# Designing a minibinder for an acyl-ACP thioesterase

This site on the acyl-ACP thioesterase from Balneolaceae mixes leucines and a proline with acidic and basic side chains. A binder must cover the greasy surface without stranding nearby charges away from water or a partner. Every structure and binding outcome here is computed, and none is measured.

Target sequence: MSNSPLTYEESFKIRSSEVDANQTATLPAICNLLQEVSGNHALELHFDITDLQQHKLTWVLHRLQLVIERFPAWRESVTIKTWPSGGDGLRAYRDFRIYDQKGNTIGRSLSHWLILDMESRKPHRIPEEIRNKVPAHSSHVLSPDEHTVTGFEKADASESFHVRKTDLDLNLHLNNVRYVEWAMASHQGKNKPDNIDIKFMAEASLGDTVTASFKSGGKQKYFQLKRHSDNRILALASSK

Starting binder, 74 residues: MDFDDFFFDFDDLNDFLEAFDKAKKIVKPIMKILGLDDDDDDDDDEEREEREEEFIFELAFLLFMAEKRKRRRR

The two are predicted to dock like this:
Amino acid sequence: MSNSPLTYEESFKIRSSEVDANQTATLPAICNLLQEVSGNHALELHFDITDLQQHKLTWVLHRLQLVIERFPAWRESVTIKTWPSGGDGLRAYRDFRIYDQKGNTIGRSLSHWLILDMESRKPHRIPEEIRNKVPAHSSHVLSPDEHTVTGFEKADASESFHVRKTDLDLNLHLNNVRYVEWAMASHQGKNKPDNIDIKFMAEASLGDTVTASFKSGGKQKYFQLKRHSDNRILALASSK
Amino acid sequence: MDFDDFFFDFDDLNDFLEAFDKAKKIVKPIMKILGLDDDDDDDDDEEREEREEEFIFELAFLLFMAEKRKRRRR
């Protein structure tokens, strides 16, 4: 198949493990699918995590924005289209659109990535050859604008989680999807949120205890993940 | 402490991102003004963006190190 090498599509049939009790996909389940297609496309373009690790560098997800217009149902087939969408010299962006079988957009996402040195953890500029791999006439599906995030002291609800072996990624840190999952688990409300904007601010390790907290702020909902041992903020998120 | 001896913890990374965003706000307007005559060709545009991103990164580095020194003196 000879599509533009700068765009990538992959189709999935929503599995029973990916839905909640209402038999529709969850935000963390969709995040898992996005992570998979992102990695597969980066591999085709020769800048996936294994390519970077040959140079003692690694990708780190810094921010994820996800908006769902309609949650797909159990056994529904969806197609995810993704493309690298440039950067600002430090951050690399990647866009996603999610389509139903009729071709309607049912979701949009924008991910923000950094390259870090594996030993020193210093940030590295995005190499020009990666920075310039952008499809012609592409635009972001969501605004990449940066905003100030702050934690909160008083929560409407909280839930604590232990980081277990099955929660770890290949780098032996808490999987980014668990951050989204645990944030959503703290939510108090009748309907599950259909959007999230999450910043990943620190890594968690095996045996850490993480408290996910929720606060309603009028039109917006706020989420915070903190590690118990040192009270460090691990992630901050919002939902409209 | 020299930057070459420096290991970034998570607070350092977040502080550097803040410095980088400040540096973008400083550099982008200046480079736009200086590039008012850059309609020549596509190569000039790519080269200007590379210089701009390099300047932003270097300024971010200086801002980050200055803030670290200020905090150590307190």
């Amino acid at each position: 198949m000879s599509n533009s090498p700068l765009t990538y599509e992959e189709s999935f049939k929503i599995r029973s493990s990916e839905v909640d009790a209402n038999q529709t996909a969850t935000l963390p389940a969709i995040c898992n699918l996005l992570q998979e297609v992102s990695g597969n496309h980066a591999l085709e373009l020769h800048f996936d995590i294994t390519d970077l690790q040959q140079h003692k560098l690694t990708w780190v997800l810094h921010r994820l924005q996800l908006v769902i217009e309609r949650f797909p149902a159990w056994r529904e087939s969806v197609t995810i289209k993704t493309w690298p969408s440039g950067g600002d010299g430090l951050r690399a962006y990647r866009d996603f659109r999610i389509y139903d079988q009729k071709g309607n957009t049912i979701g949009r996402s924008l991910s923000h990535w950094l390259i870090l040195d594996m030993e020193s953890r210093k940030p590295h500029r995005i190499p020009e050859e990666i920075r310039n791999k952008v499809p012609a006439h592409s635009s972001h599906v969501l605004s990449p604008d940066e905003h100030t995030v702050t934690g909160f002291e008083k929560a409407d609800a909280s839930e604590s989680f232990h980081v277990r072996k099955t929660d770890l990624d290949l780098n032996l840190h808490l999987n980014n999807v668990r951050y989204v999952e645990w944030a959503m688990a703290s939510h108090q409300g009748k309907n599950k949120p259909d959007n999230i904007d999450i910043k990943f601010m620190a890594e968690a390790s095996l045996g850490d205890t993480v408290t996910a907290s929720f606060k309603s702020g009028g039109k917006q909902k706020y989420f915070q993940l903190k590690r118990h041992s040192d009270n460090r903020i691990l992630a901050l998120a919002s939902s409209k | 402490m020299d930057f070459d001896d420096f290991f970034f913890d998570f607070d350092d990374l977040n502080d550097f991102l803040e410095a980088f965003d400040k540096a973008k706000k400083i550099v982008k307007p200046i480079m736009k003004i200086l590039g008012l005559d850059d309609d020549d060709d596509d190569d000039d545009d790519e080269e200007r963006e590379e210089r701009e991103e390099e300047f932003i990164f270097e300024l971010a580095f200086l801002l980050f190190m200055a803030e670290k020194r200020k905090r150590r003196r307190r």

Below, residues numbered 60 or higher belong to the target, and lower numbers to the binder. Each mutant is made from the best design so far, the incumbent, and its edits carry forward only if it takes over.

## F7Q and D21E

Q: In the binder's opening loop, Phe7 touches Ser120. On its first helix, Asp21 pairs with Arg91 near acidic Asp88 and Glu146. Are F7Q and D21E predicted to hurt or help binding?

A: Neither. Gln7 makes no lasting contact, while Glu21 keeps the salt bridge and the acidic neighbours, probably preserving the balance of charge.

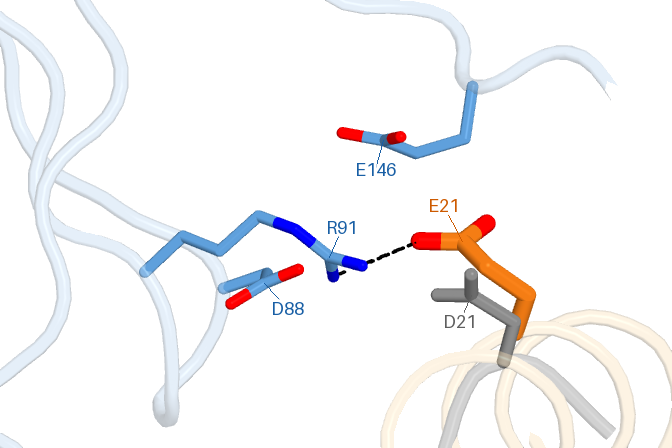
D21E beside Asp88, Arg91 and Glu146, with the old side chain gray, the new one orange and target residues blue. Throughout, dashed lines are the polar contacts of just the one model drawn; the text goes by what most predictions agree on, which may be fewer bonds.

## F10R and L17Y

Q: Loop residue Phe10 rests against Ala202 and Glu203, and first-helix Leu17 against His62, Leu90 and Leu114. Could F10R with L17Y give a tighter hold?

A: No, the predicted hold is looser. Arg10 pairs with Glu203 but approaches positive Arg121, while Tyr17 hydrogen-bonds to Arg91 and leaves Leu90. Repulsion or the burial of polar groups may outweigh the new bonds.

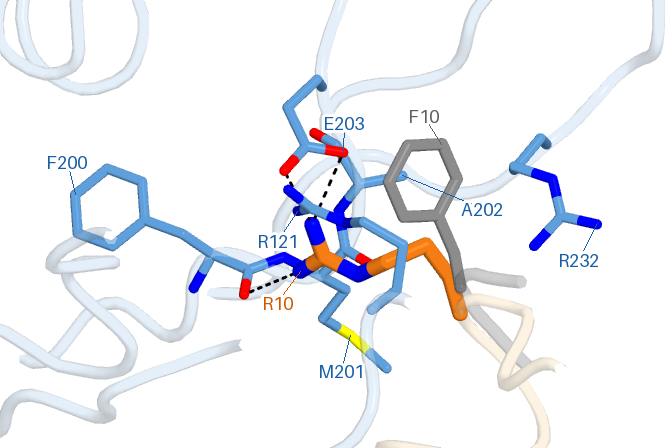
F10R among Arg121, Phe200, Met201, Ala202 and Glu203.

## F16I and F20L

Q: On the first helix, Phe16 covers Leu90 and Pro123, and Phe20 covers Asp88 and Leu90. I need a binder at least as good as the incumbent. Does F16I with F20L clear that bar?

A: No, it is predicted to fall far short. Ile16 only grazes Leu90, Leu20 loses Asp88, and the loop loses backbone hydrogen bonds. The smaller side chains probably leave this patch underfilled, though neither edit is tested alone.

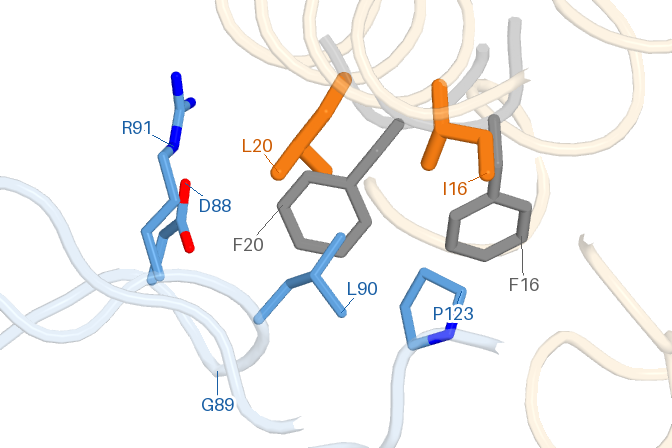
F16I and F20L near Asp88, Leu90 and Pro123.

## F7H and K24L

Q: Phe7 touches Ser120, and first-helix Lys24 pairs with Asp88 near Arg91. Do F7H and K24L hurt or help modelled binding?

A: Neither. His7 has no steady partner, and Leu24 still touches Asp88. Relief from Arg91's repulsion may offset the lost salt bridge.

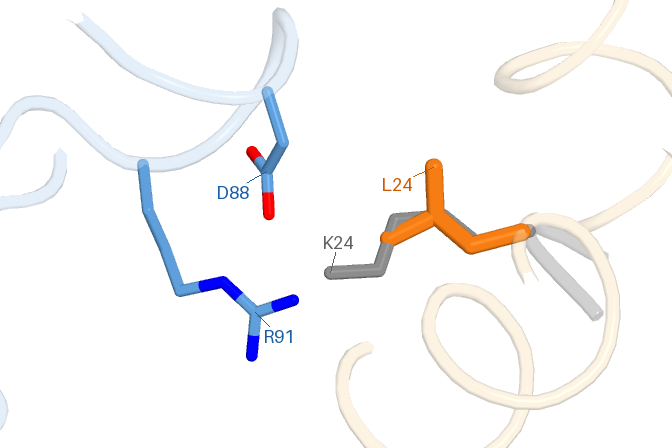
K24L beside Asp88 and Arg91.

## F6Q and F10H

Q: In the loop, Phe6 brushes Ser120 and Lys122, and Phe10 meets Ala202 and Glu203. Could F6Q with F10H tighten the hold?

A: No, the computed hold stays similar. Gln6 lacks a stable contact and His10 keeps the same partners, suggesting that neither phenylalanine is essential.

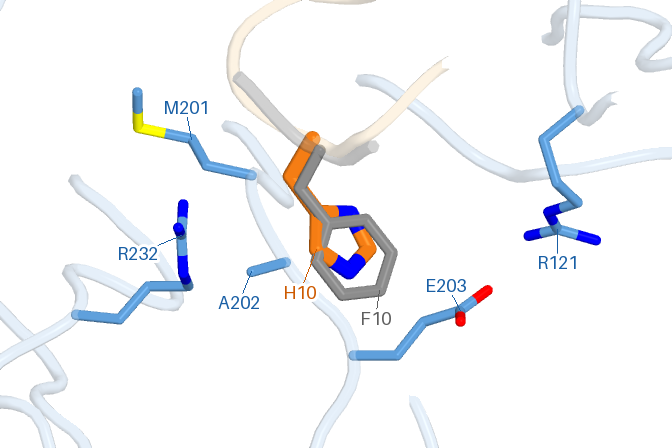
F10H beside Ala202 and Glu203.

## F3W and E53Y

Q: Loop residue Phe3 touches Lys122 and bonds to it through the backbone. Second-helix Glu53 meets Asp88 and Gly89 and pairs with Arg131. Does F3W with E53Y at least equal the incumbent?

A: Yes, it surpasses it in predicted binding and becomes the incumbent. Trp3 also reaches Pro123, Tyr53 lies against Gly89 and Arg125, and Glu50 gains a salt bridge to Arg125. Broader aromatic contact or less negative charge beside Asp88 could explain the gain.

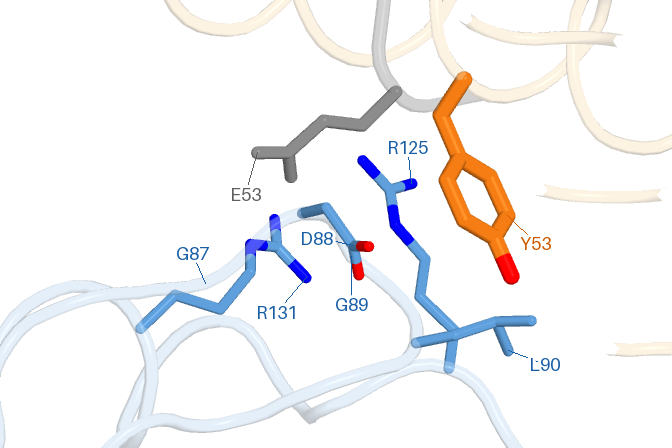
E53Y among Asp88, Gly89, Arg125 and Arg131.

## I33A and E49R

Q: First-helix Ile33 has no steady target contact, and second-helix Glu49 grazes Arg125. Are I33A and E49R expected to hurt or help binding?

A: They hurt. Arg49 merely brushes Asn132, and Tyr53 leaves Arg125. Arginine may suit this basic neighbourhood poorly, or alanine may weaken the binder's own packing.

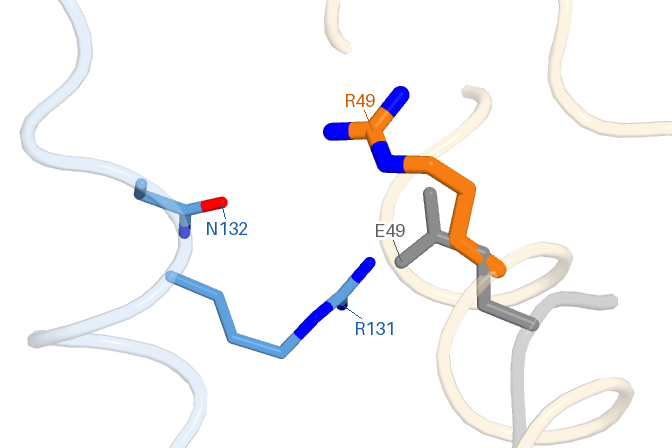
E49R near Arg131 and Asn132.

## F10D and L13I

Q: Phe10 now touches Leu116, Ala202 and Glu203, while first-helix Leu13 nestles against Leu114, Leu116 and Pro123. Could F10D with L13I strengthen the hold?

A: No, the modelled hold loosens. Asp10 pairs with Arg121 but sits near negative Glu203, and Ile13 loses Leu114 and Pro123. Repulsion or isoleucine's different branching may be responsible.

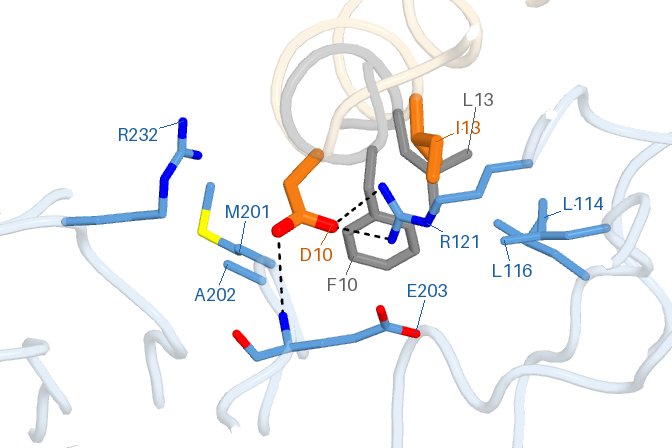
F10D and L13I among Leu114, Leu116, Arg121 and Glu203.

## L17V and F20W

Q: Leu17 touches His62 and Leu114, and Phe20 covers Asp88 and Leu90. Does L17V with F20W meet the incumbent's standard?

A: Yes, it is predicted to match it, without taking over. Val17 keeps its partners, while Trp20 hydrogen-bonds to Asp88 and spreads onto Gly89 and Arg125. The added contacts bring no clear gain.

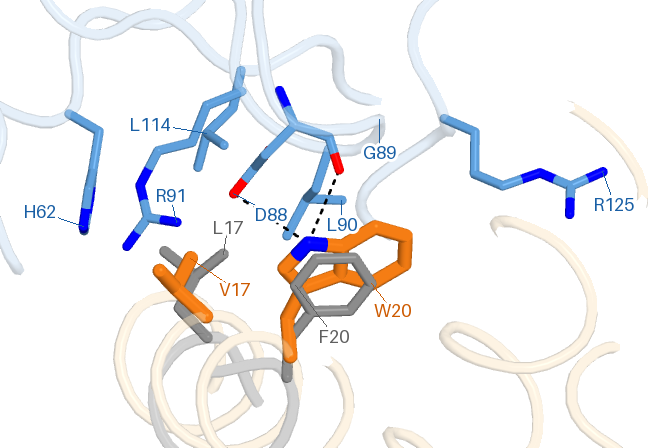
L17V and F20W among His62, Asp88, Leu90, Leu114 and Arg125.

## L13R and F20Y

Q: Leu13 meets Leu114, Leu116 and Pro123, and Phe20 meets Asp88 and Leu90. Do L13R and F20Y hurt or help predicted binding?

A: Neither. Arg13 keeps Leu116, pairs with Glu203 and bonds to the Met201 backbone. Tyr20 adds a hydrogen bond to the Asp88 backbone. These polar links may repay the lost greasy contact.

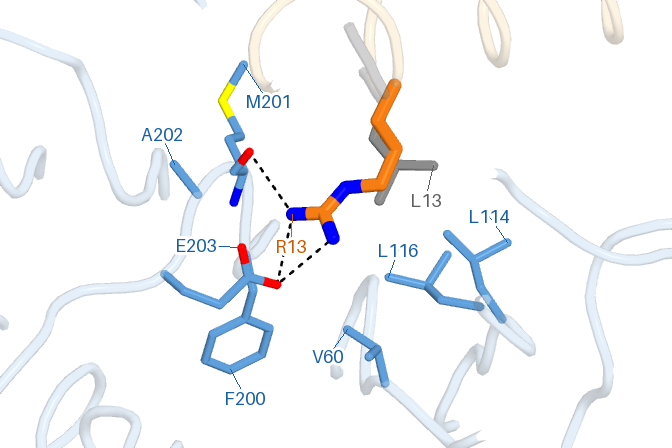
L13R near Leu114, Leu116, Met201 and Glu203.

## L17T and F20K

Q: Leu17 lies against His62 and Leu114, and Phe20 against Asp88 and Leu90. Could L17T with F20K give a firmer hold?

A: No, the predicted hold is far looser. This mutant cannot be placed reliably, so its contacts are unknown. Polar side chains probably spoil the helix's hydrophobic face.

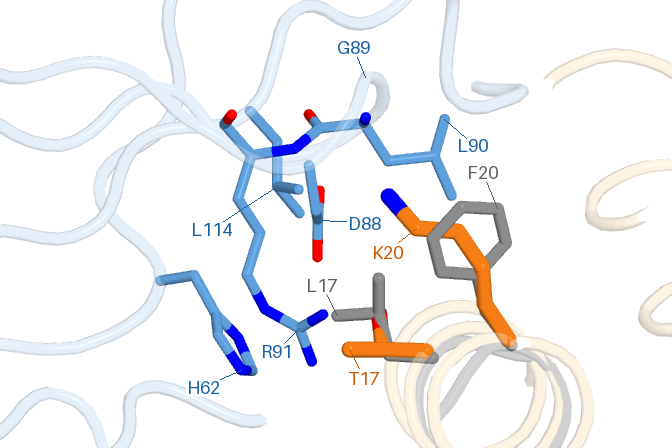
L17T and F20K laid onto the incumbent's pose, near His62, Asp88, Leu90 and Leu114.

## L13F and K24E

Q: Leu13 touches Leu114, Leu116 and Pro123, and Lys24 pairs with Asp88. Is L13F with K24E at least as good as the incumbent?

A: No, its computed binding falls far short, and no trustworthy arrangement emerges. Phe13 may be too bulky and rigid, or Glu24 may repel Asp88.

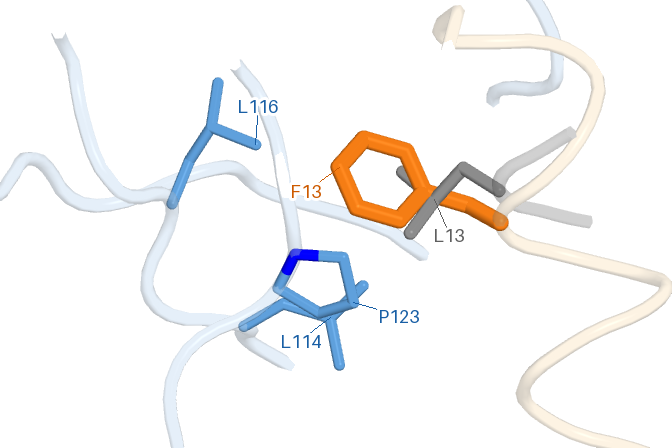
L13F with Leu114, Leu116 and Pro123.

## F10P and N14E

Q: Phe10 contacts Leu116, Ala202 and Glu203, while first-helix Asn14 only skims His62, Lys199 and Met201. Do F10P and N14E hurt or help modelled binding?

A: They help, and this mutant becomes the incumbent. Glu14 pairs with Lys199, hydrogen-bonds to His62 and touches Met201, while Pro10's backbone bonds to Arg232. Glutamate's reach and charge likely suit this spot, and proline may steady the entry to the helix. Their shares cannot be separated.

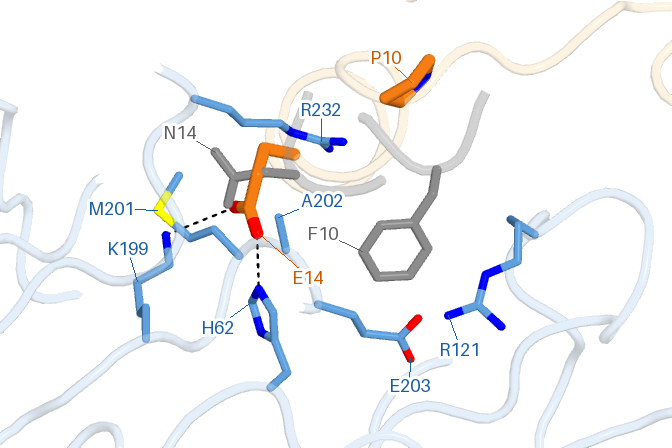
F10P and N14E among His62, Lys199, Met201 and Arg232.

## L17V and F20W, revisited

Q: Leu17 still meets His62 and Leu114, and Phe20 meets Asp88 and Leu90. Could L17V with F20W tighten the new incumbent's hold?

A: No, the expected hold stays similar. Val17 loses Leu114 while Trp20 gains Gly89 and a hydrogen bond to Asp88, perhaps an even trade.

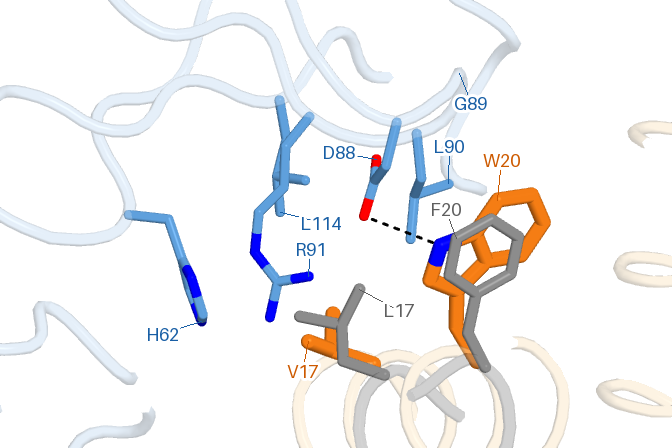
L17V and F20W near His62, Asp88, Gly89, Leu90 and Leu114.

## F20W and E50D

Q: Phe20 covers Asp88 and Leu90, and second-helix Glu50 pairs with Arg125. Does F20W with E50D clear the incumbent's bar?

A: Yes, it is a predicted match, so the incumbent stays. Trp20 bonds to Asp88, and Asp50 pairs with both Arg125 and Arg131. Competition from water may limit the value of these bonds.

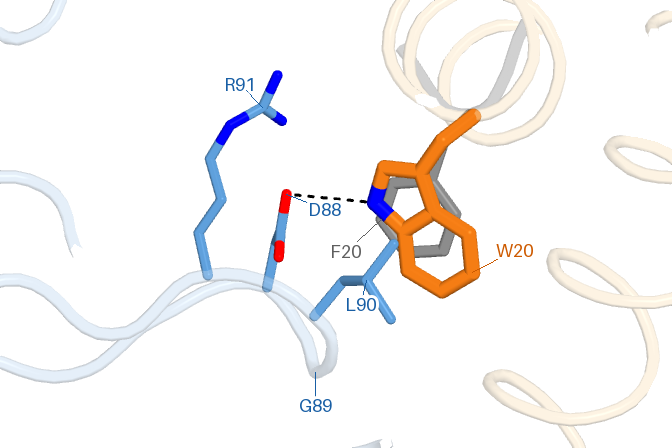
F20W beside Asp88 and Leu90.

## L17V and I33A

Q: Leu17 touches His62 and Leu114, while Ile33 has no regular target partner. Do L17V and I33A hurt or help computed binding?

A: They hurt. Val17 keeps only His62, Ala33 gains no partner, and Tyr53 leaves Arg125. Both mutants carrying I33A fare worse, hinting that Ile33 supports the fold, though the edit is never isolated.

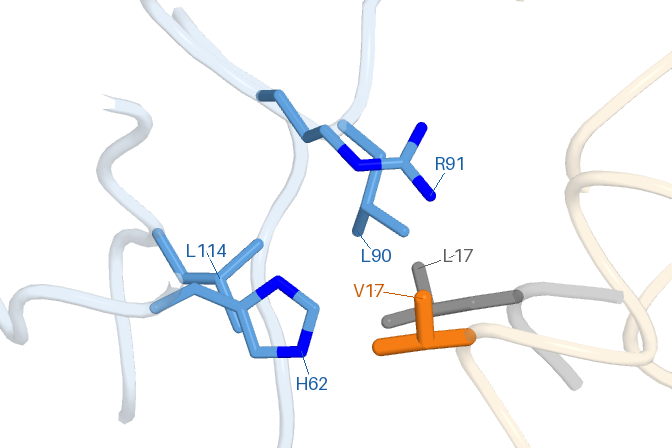
L17V near His62, Leu90 and Leu114.

## E50D and R51L

Q: Glu50 pairs with Arg125, and neighbouring Arg51 makes no lasting target contact. Could E50D with R51L give a tighter hold?

A: No, the predicted hold stays similar. Asp50 again adds Arg131, and Leu51 remains unengaged. The extra salt bridge seems to add little.

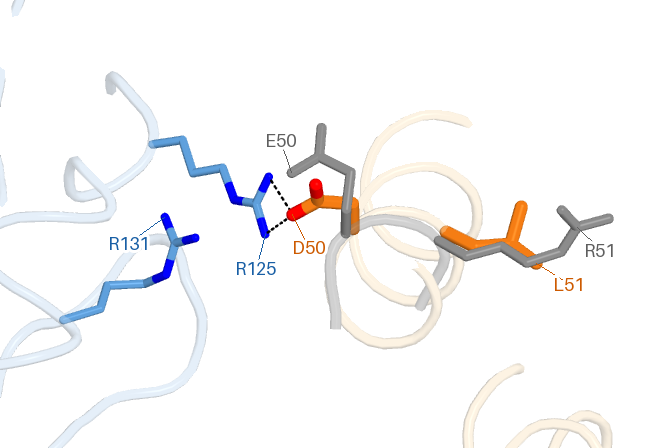
E50D and R51L with Arg125 and Arg131.

## What this target wants

The best design overall carries F3W, F10P, N14E and E53Y. It is predicted to bind better than the start, with a confidently modelled interface.

Final sequence: MDWDDFFFDPDDLEDFLEAFDKAKKIVKPIMKILGLDDDDDDDDDEEREEREYEFIFELAFLLFMAEKRKRRRR

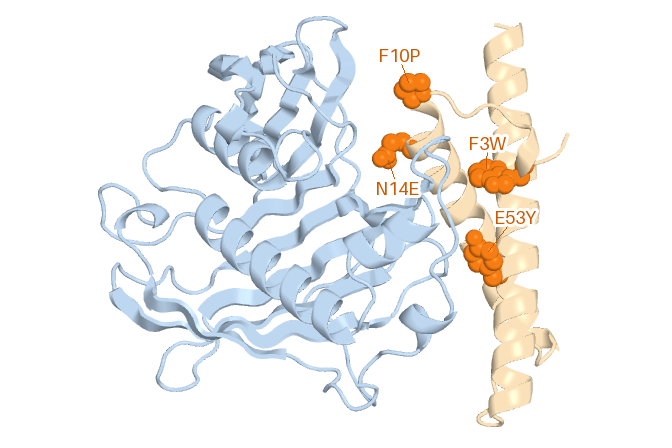
The final complex, target pale blue and binder pale orange, with side chains that differ from the start as orange spheres.

The predictions favor a hydrophobic helix face, with binder Leu13, Phe16, Leu17 and Phe20 covering target Leu90, Leu114, Leu116 and Pro123. Position 20 accepts phenylalanine, tyrosine or tryptophan, and beside the larger rings, Arg13 or Val17 can be tolerated. Around this core, they favor Pro10 together with an acidic Glu14 reaching His62 and Lys199, and the aromatic pair of Trp3 by Pro123 and Tyr53 by Arg125. Position 50 accepts either acid.

With the caveat that every edit is tested in a pair, the predictions argue against shrinking positions 16 and 20 together, making 17 and 20 polar and non-aromatic, combining Phe13 with Glu24, charging position 10, or trimming Ile33 to alanine.